Researcher: The target is a Mycobacteroides protein containing an Activator of Hsp90 ATPase homologue 1/2-like C-terminal domain. The site spans several strands and their adjoining loops, and the binder is an antibody Fv.

Target: MHKQHGRSFTARRLYPCQPQDVWDIITSEEFVLRSWVRSLEGPLTTRAGFSLPVTTAAIPGTAFSGYFDCQFIEVRPGERLRFWLTSISAKPNTFHGTFNLDLRDDQTCLSLTLSGFASKPLTHAPVHHMLEEALEYLTKPLRTSDR

Starting design: VH: EVQLQESGPSLVKPSQTLSLTCSVTGDSIDSDFWSWIRKFPGNKLEYMGYIFFGDETYYHPSLKSRISITRDTSKNQYYLQLNSVTTEDTATYYCASQYEMVWGAGTTVTVSS VL: DIVLTQSPATLSVTPGDSVSLSCRASQSVYRLLHWYQQKSHESPRLLIKYANVLESGIPSRFSGSGSGTDFTLSINSVETEDFGMYFCQQQRDSIRTFGGGTKLEIK

The predicted pose of the binder on its target:
């Protein structure tokens, strides 16, 4: 099983709100299911050591299959959420995800890093695109007040 | 390929501290949940606890007052200390990784006077 | 604590028989349930992970099924090397737990 091996990718967004507001969104089932998480096999309980089977979008051309055991590794409200995605398959693949929330001049910088990808040039654009879209849909309520 | 090996005493007297070492090769001790599990003479298995990111630990509630799990990343080892042992702590002790789902060979510890 | 109850405690069979071993959880563990085999004087060996995923190198006569609270390990045509202890283990909560085991023995 590969842990912390391989290439990583990061997407970032800056929001005019406090880190706790961003935290509430990224740990909410109703907003998590609006983006790249397609289903949860149980309640979303963001506690270290807890596991939850999840289905996500797959990333074509990579081992990111979209069916994982998601285990929460580090849970620091308003600061950092770290999780591991272990493939539910005979061939083990582990991806590592990190949300970081940093307060900067009364705004929150949200970073999502996903690592564990093979070092192949053709994977860069699809993975980066998926992360950018995940942040766009996941945090959409924070960017605008549509009526 | 991840490999784990337990080492430590095979005989401990009641009221003493049981200390075991798990040596890990093929992976960094920083990259998984590292567990201690024991098997009692009646074939009952008990998940004693584990150490993970940031030296955070989780212990079985029945052991919480007397167990300690620590690690030394420079040696790629992690450790079990179980204080105030009794004959009921006689068991085979295993170290194990959670994500790799690999166990060490086990070490039998007898607690007797 | 999530309690895992395995049944039967002992199963006596002749090589060639097909058998099923049960593991019931006191609350849902989704599919986060693993099966181990332990022969005398050996460490536990992972057979099935996540309820039904066969571990690499394990014979195809082993299979797993179930989700939620009721799980089954099946052995199609038991071979002499299959005798020993079988344990289920859950991985849902921070407290990992094992079932009490089923002993598979020769009749």
């Amino acid at each position: 099983m590969h842990k912390q091996h391989g290439r990583s990718f990061t997407a970032r967004r800056l929001y005019p709100c406090q880190p706790q507001d961003v935290w509430d969104i990224i740990t909410s089932e109703e907003f998590v299911l609006r983006s790249w998480v397609r289903s949860l096999e149980g309640p979303l309980t963001t506690r270290a050591g807890f596991s939850l089977p999840v289905t996500t979008a797959a990333i074509p051309g990579t081992a990111f299959s979209g069916y994982f055991d998601c285990q929460f590794i580090e849970v620091r409200p308003g600061e950092r959420l770290r999780f591991w995605l272990t493939s539910i398959s005979a061939k083990p693949n582990t991806f590592h995800g990190t949300f970081n929330l940093d307060l900067r001049d009364d705004q929150t910088c949200l970073s999502l890093t996903l690592s564990g990808f093979a070092s192949k040039p053709l994977t860069h654009a699809p993975v980066h695109h998926m992360l950018e879209e995940a942040l766009e849909y996941l945090t959409k309520p924070l960017r605008t007040s549509d009526r | 390929e991840v490999q784990l090996q337990e080492s430590g005493p095979s005989l401990v007297k009641p009221s003493q501290t049981l200390s075991l070492t798990c040596s890990v090769t093929g992976d960094s001790i920083d990259s998984d949940f590292w567990s201690w599990i024991r098997k009692f003479p009646g074939n009952k298995l008990e998940y004693m606890g584990y150490i993970f990111f940031g030296d955070e630990t989780y212990y079985h509630p029945s052991l919480k007052s007397r167990i300690s799990i620590t690690r030394d990343t420079s040696k790629n080892q992690y450790y079990l200390q179980l204080n105030s042992v009794t004959t009921e702590d006689t068991a085979t002790y295993y170290c194990a990784s959670q994500y790799e789902m690999v166990w060490g060979a086990g070490t039998t510890v007898t607690v007797s006077s | 604590d999530i309690v895992l109850t395995q049944s039967p405690a002992t199963l006596s069979v002749t090589p060639g028989d097909s058998v099923s071993l049960s593991c019931r959880a006191s609350q849902s563990v989704y599919r986060l349930l693993h099966w181990y085999q332990q022969k005398s004087h050996e460490s536990p060996r992972l057979l099935i992970k996540y309820a039904n995923v066969l571990e690499s190198g394990i014979p195809s006569r082993f299979s797993g099924s179930g989700s939620g609270t009721d799980f089954t390990l099946s052995i199609n045509s038991v071979e002499t090397e299959d005798f020993g202890m079988y344990f289920c283990q859950q991985q849902r909560d921070s407290i990992r737990t094992f079932g009490g085991g089923t002993k598979l023995e020769i009749k």

Modeller: All structures and binding outcomes here are predicted rather than measured. Numbering is sequential along each chain. Binder residues carry HC or LC for heavy or light chain, and unprefixed residues are the target's. Each variant is compared with the baseline, the best design so far.

Researcher: Does HC Y50K + HC F52L + HC F53V + LC Y30K make the binder stick better?

Modeller: No, predicted binding is far worse. In the baseline, HC Y50 grazes G49, HC F52 meets A48, HC F53 covers I73, E74 and R82, and LC Y30 lies against E41, G42 and P53. Removing these rings plausibly costs packing, but the variant has no reliable pose to check.

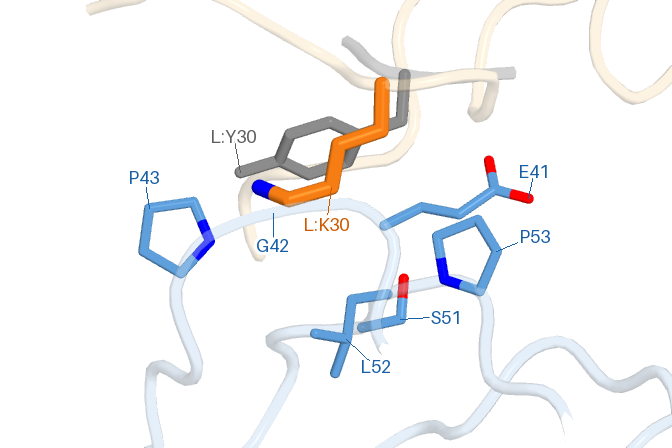
LC Y30K is shown with the old side chain gray, the new one orange, and target residues including E41, G42 and P53 blue. In every panel, a dashed line is a polar contact in that particular model; the description keeps to bonds found in a majority of the models.

Researcher: Suppose HC D27W + HC F33H + LC Y30W + LC L32G were present. Would this be a poorer binder?

Modeller: Yes, a far poorer one in the prediction. Beforehand, HC D27 brushes K3, HC F33 rests on G49, Q71, I73 and W84, and LC Y30 and LC L32 share P53. Glycine would remove leucine's packing, though the variant cannot be placed confidently.

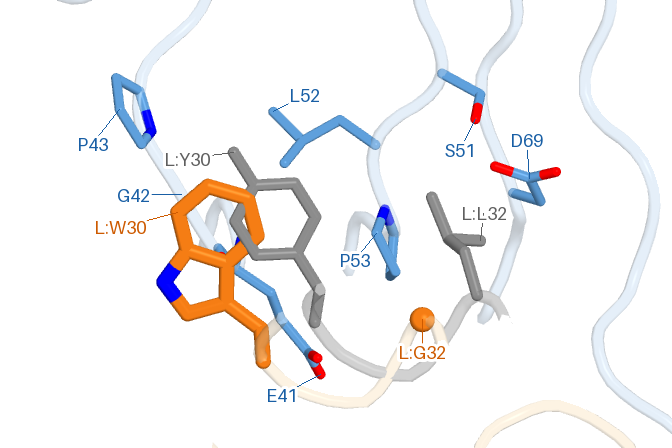
LC Y30W + LC L32G is shown with target E41, S51 and P53.

Researcher: Is HC T57I + LC S94P likely to hurt the interaction?

Modeller: No, it is predicted to help, and both mutations enter the baseline. LC S94 hydrogen-bonds to the A48 backbone and touches F50. Proline gives up that bond but fits against G49 and F50, and may stiffen its loop. HC 57 makes no lasting contact either way, although its contribution cannot be separated.

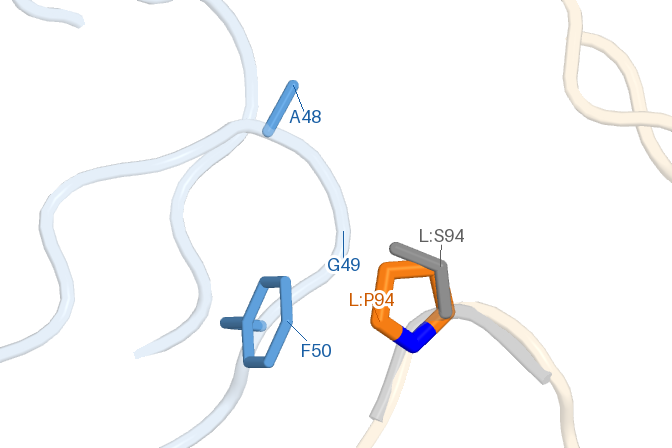
LC S94P is shown with target A48, G49 and F50.

Researcher: Would HC F33I + HC Q98H outcompete the baseline?

Modeller: Plausibly not; they are modelled as evenly matched. Isoleucine at HC 33 keeps W84 but loses I73, while histidine at HC 98 skims Q71 as glutamine does. A smaller hydrophobic side chain seems tolerable at HC 33.

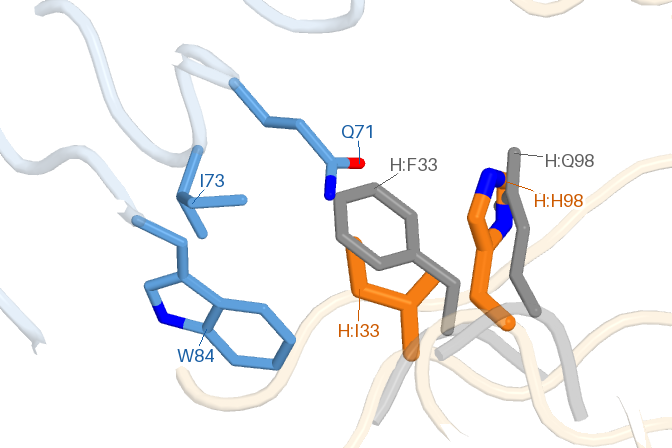
HC F33I + HC Q98H is shown with target Q71, I73 and W84.

Researcher: Does HC F53S + HC Y99R + LC Y50F + LC V53I improve binding?

Modeller: Yes, predicted binding improves, and all four carry forward. LC I53 adds I88 to valine's contacts with S89 and A90, perhaps fitting that target loop better. LC F50 loses a hydrogen bond to D69 but stays against D69 and I88. HC R99 keeps W84 and T94, releasing H2 and T86. HC S53 lets go of I73 and R82, while HC E56 settles against I73 and E74, and HC Q98 hydrogen-bonds to Q71. No single mutation can take the credit.

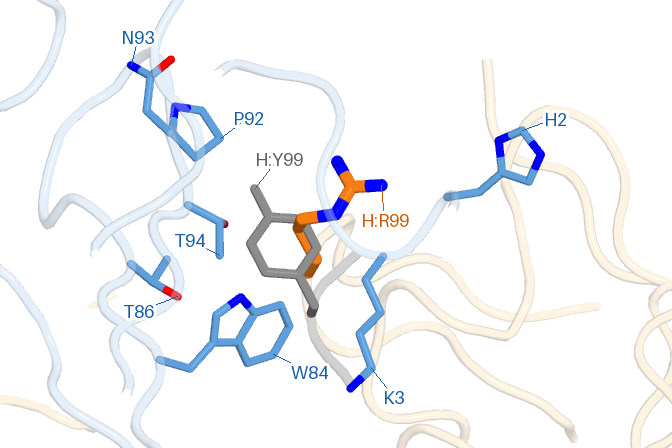
HC Y99R is shown with target W84, T86 and T94.

Researcher: With HC F33W + LC Y30R + LC Q91Y + LC R96Q, would the binder be poorer?

Modeller: Yes, far poorer as computed, with no dependable pose. The mutations put at risk HC F33's packing around W84, LC Y30's around P53, and hydrogen bonds from LC Q91 to S51 and D69 and from LC R96 to the G49 backbone. Which matters most is unclear.

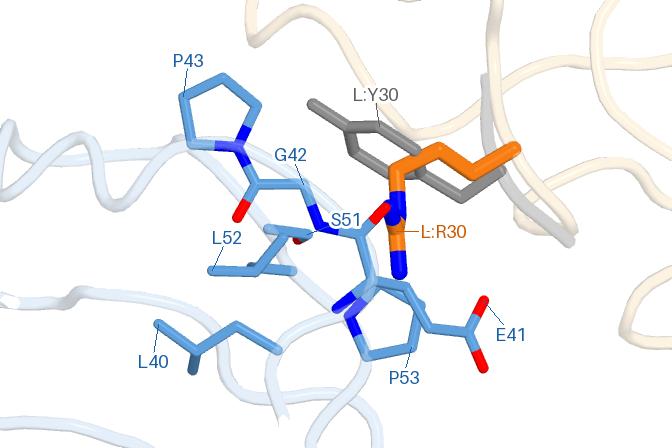
LC Y30R, laid onto the baseline's pose, is shown with target E41, L52 and P53.

Researcher: Is HC F33L + HC F52Y likely to hurt?

Modeller: No, the predicted interaction stays about the same, so the baseline stands. HC L33 retains W84 but loses Q71 and I73, while HC Y52 keeps I73 and adds W84, possibly compensating. HC E56 also leaves I73, and LC Q91 loses its bond to D69.

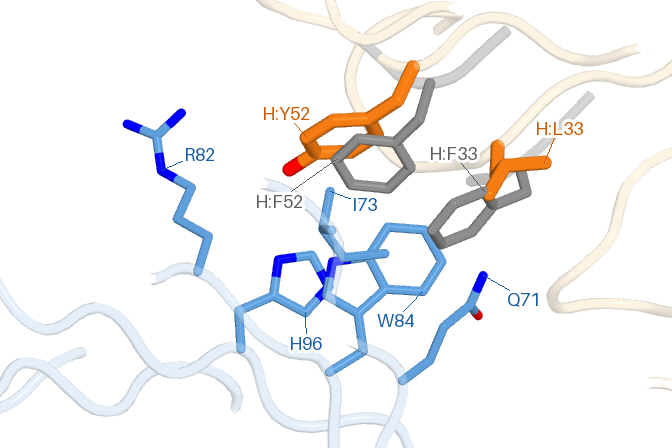
HC F33L + HC F52Y is shown with target Q71, I73 and W84.

Researcher: Would HC F33Y + LC K49E outcompete the baseline?

Modeller: No, it is expected to lose. HC Y33 preserves the ring's packing and adds hydrogen bonds to the F72 and I73 backbone. However, the framework residue LC K49 bonds to the A90 backbone, and glutamate loses that contact. LC I53 also leaves I88 and A90, and HC Q98 loses its Q71 bond. Loosening around A90 may outweigh the gains.

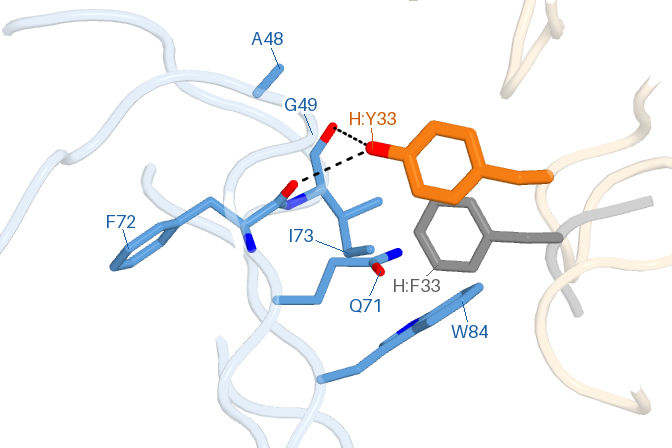
HC F33Y is shown with target Q71, F72, I73 and W84.

Researcher: Does HC D32E + HC S53D + LC Y30R + LC D93K make it stick better?

Modeller: No, modelled binding is far worse, and no trustworthy pose emerges. HC D32 and HC S53 have little or no target contact, whereas LC Y30 covers E41, G42, L52 and P53, and LC D93 meets F50. That tentatively implicates the LC mutations.

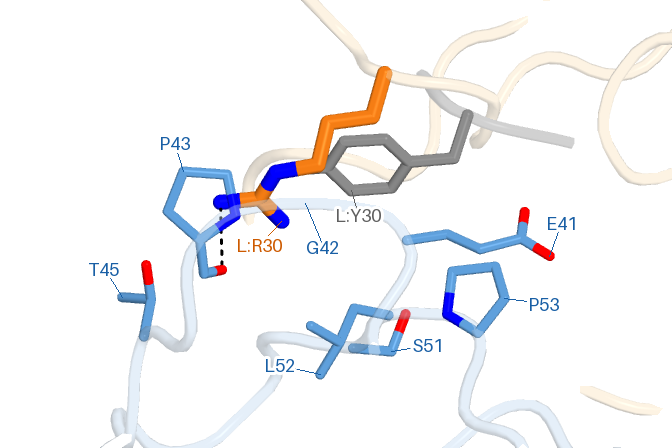
LC Y30R is shown with target E41, G42, L52 and P53.

Researcher: Suppose it carried HC D27N + HC S31R + HC Y50D + LC F50L. Would it be poorer?

Modeller: Yes, it is predicted to be. LC L50 holds I88 but loses D69, and LC R31 stops packing against Y67. HC 27 remains out of contact, while HC 31 and HC 50 lose faint contacts. Leucine may cover too little of the surface that the ring spans.

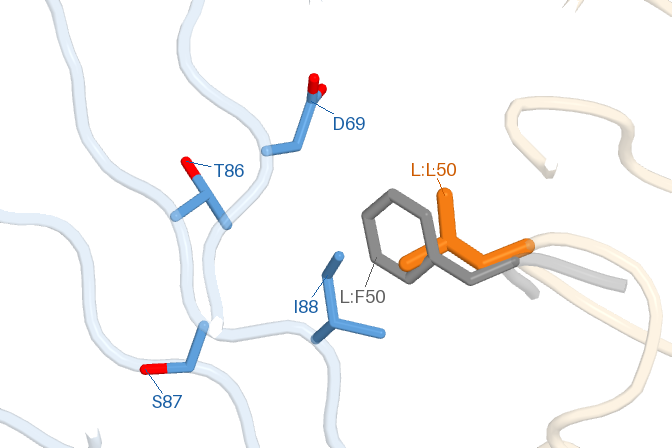
LC F50L is shown with target D69 and I88.

Researcher: Is HC S31D + HC D55F + LC P94Q + LC R96E likely to hurt?

Modeller: Yes, severely, according to the prediction. LC E96 cannot donate arginine's hydrogen bond to the G49 backbone, which may contribute. HC F55 gains contact with E74, but HC E56 loses I73 and E74. HC D31 makes only glancing contacts, and LC Q94 keeps G49 and F50 while adding a bond to the A48 backbone.

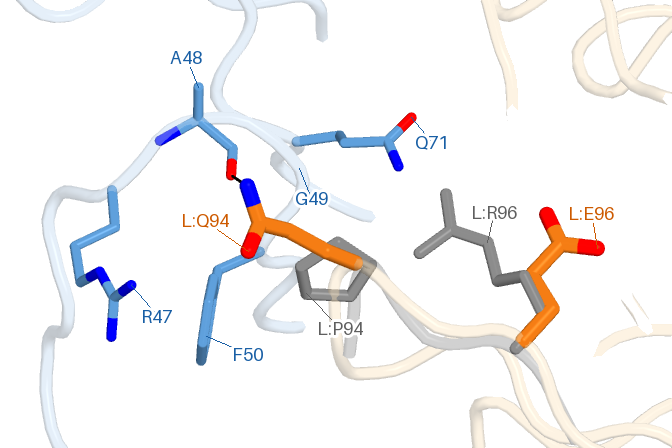
LC P94Q + LC R96E is shown with target A48, G49 and F50.

Researcher: Would HC S28N + HC S53R + HC E56D + LC R92K outcompete the baseline?

Modeller: No, the prediction suggests it would lose. HC 53, previously out of contact, now puts a positive charge near R82, possibly repelling it. The shorter HC D56 loses E74 and scarcely reaches I73, and HC Q98's bond to Q71 disappears. HC N28 merely brushes H2, and LC K92 preserves the backbone bond to S51.

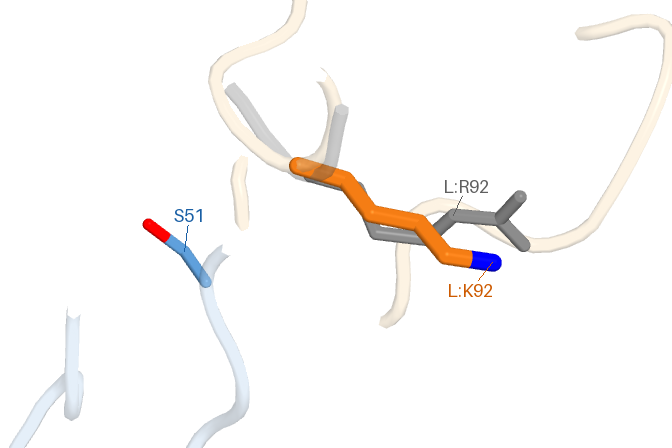
LC R92K is shown with target S51.

Researcher: Does HC S31N + HC F52Y improve binding?

Modeller: No, computed binding stays roughly level, and neither mutation is kept. HC N31 trades a faint W84 contact for packing against H96. HC Y52 keeps I73, adds W84 and hydrogen-bonds to H96. These added contacts do not explain the flat result.

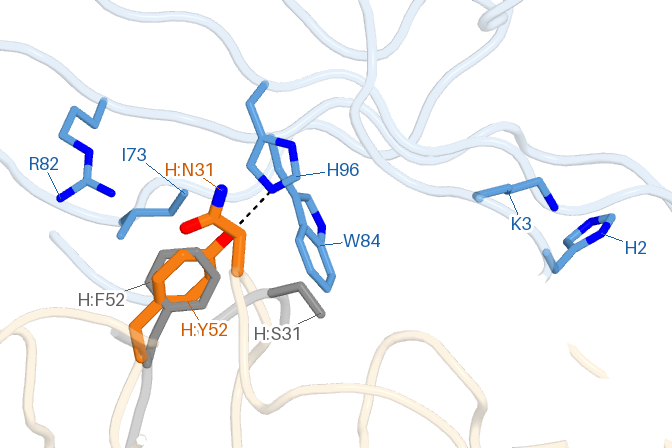
HC S31N + HC F52Y is shown with target I73, W84 and H96.

Researcher: Would HC D32E + LC R92Y make a poorer binder?

Modeller: Yes, a poorer one as modelled. HC 32 grazes W84 either way. LC Y92 leans on F50 but loses the backbone-to-backbone bond with S51, a plausible cost along this target strand. LC Y30 also loses L52, and HC E56 loses E74.

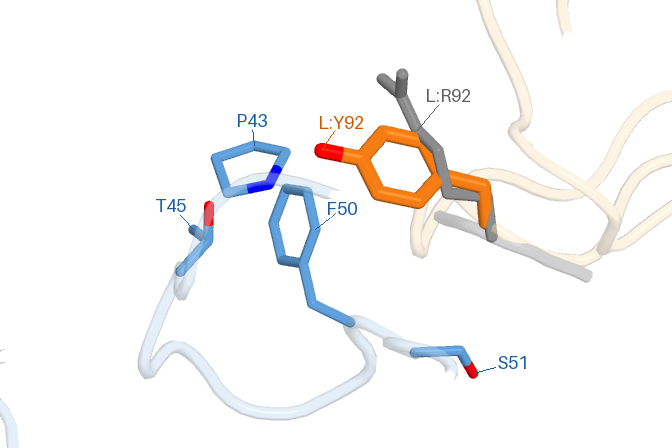
LC R92Y is shown with target F50 and S51.

Researcher: Which design is best overall?

Modeller: The one carrying HC F53S + HC T57I + HC Y99R + LC Y50F + LC V53I + LC S94P. It is predicted to bind far better than the start, with a confidently modelled interface.

Final design: VH: EVQLQESGPSLVKPSQTLSLTCSVTGDSIDSDFWSWIRKFPGNKLEYMGYIFSGDEIYYHPSLKSRISITRDTSKNQYYLQLNSVTTEDTATYYCASQREMVWGAGTTVTVSS VL: DIVLTQSPATLSVTPGDSVSLSCRASQSVYRLLHWYQQKSHESPRLLIKFANILESGIPSRFSGSGSGTDFTLSINSVETEDFGMYFCQQQRDPIRTFGGGTKLEIK

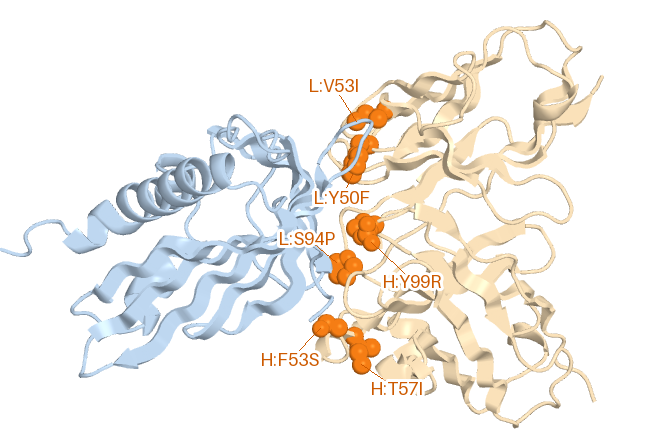
The final complex is shown with the target pale blue, the binder pale orange, and side chains that differ from the start as orange spheres.

Researcher: What does this target want from a binder?

Modeller: The predictions favor hydrogen bonds from the LC Q91 and LC R92 backbones to S51, from LC R96 to G49, and from LC K49 to A90. They favor tyrosine at LC 30 over P53, an aromatic ring at LC 50 and isoleucine at LC 53 around I88, and proline at LC 94 against F50. HC 33 suits a hydrophobic side chain against W84, and HC 56 seems to benefit from glutamate's reach to I73.

They argue against replacing LC Y30, reversing the charge at LC 49 or LC 96, or placing arginine at HC 53 beside R82. Because the mutations come in groups, each of these preferences remains an inference.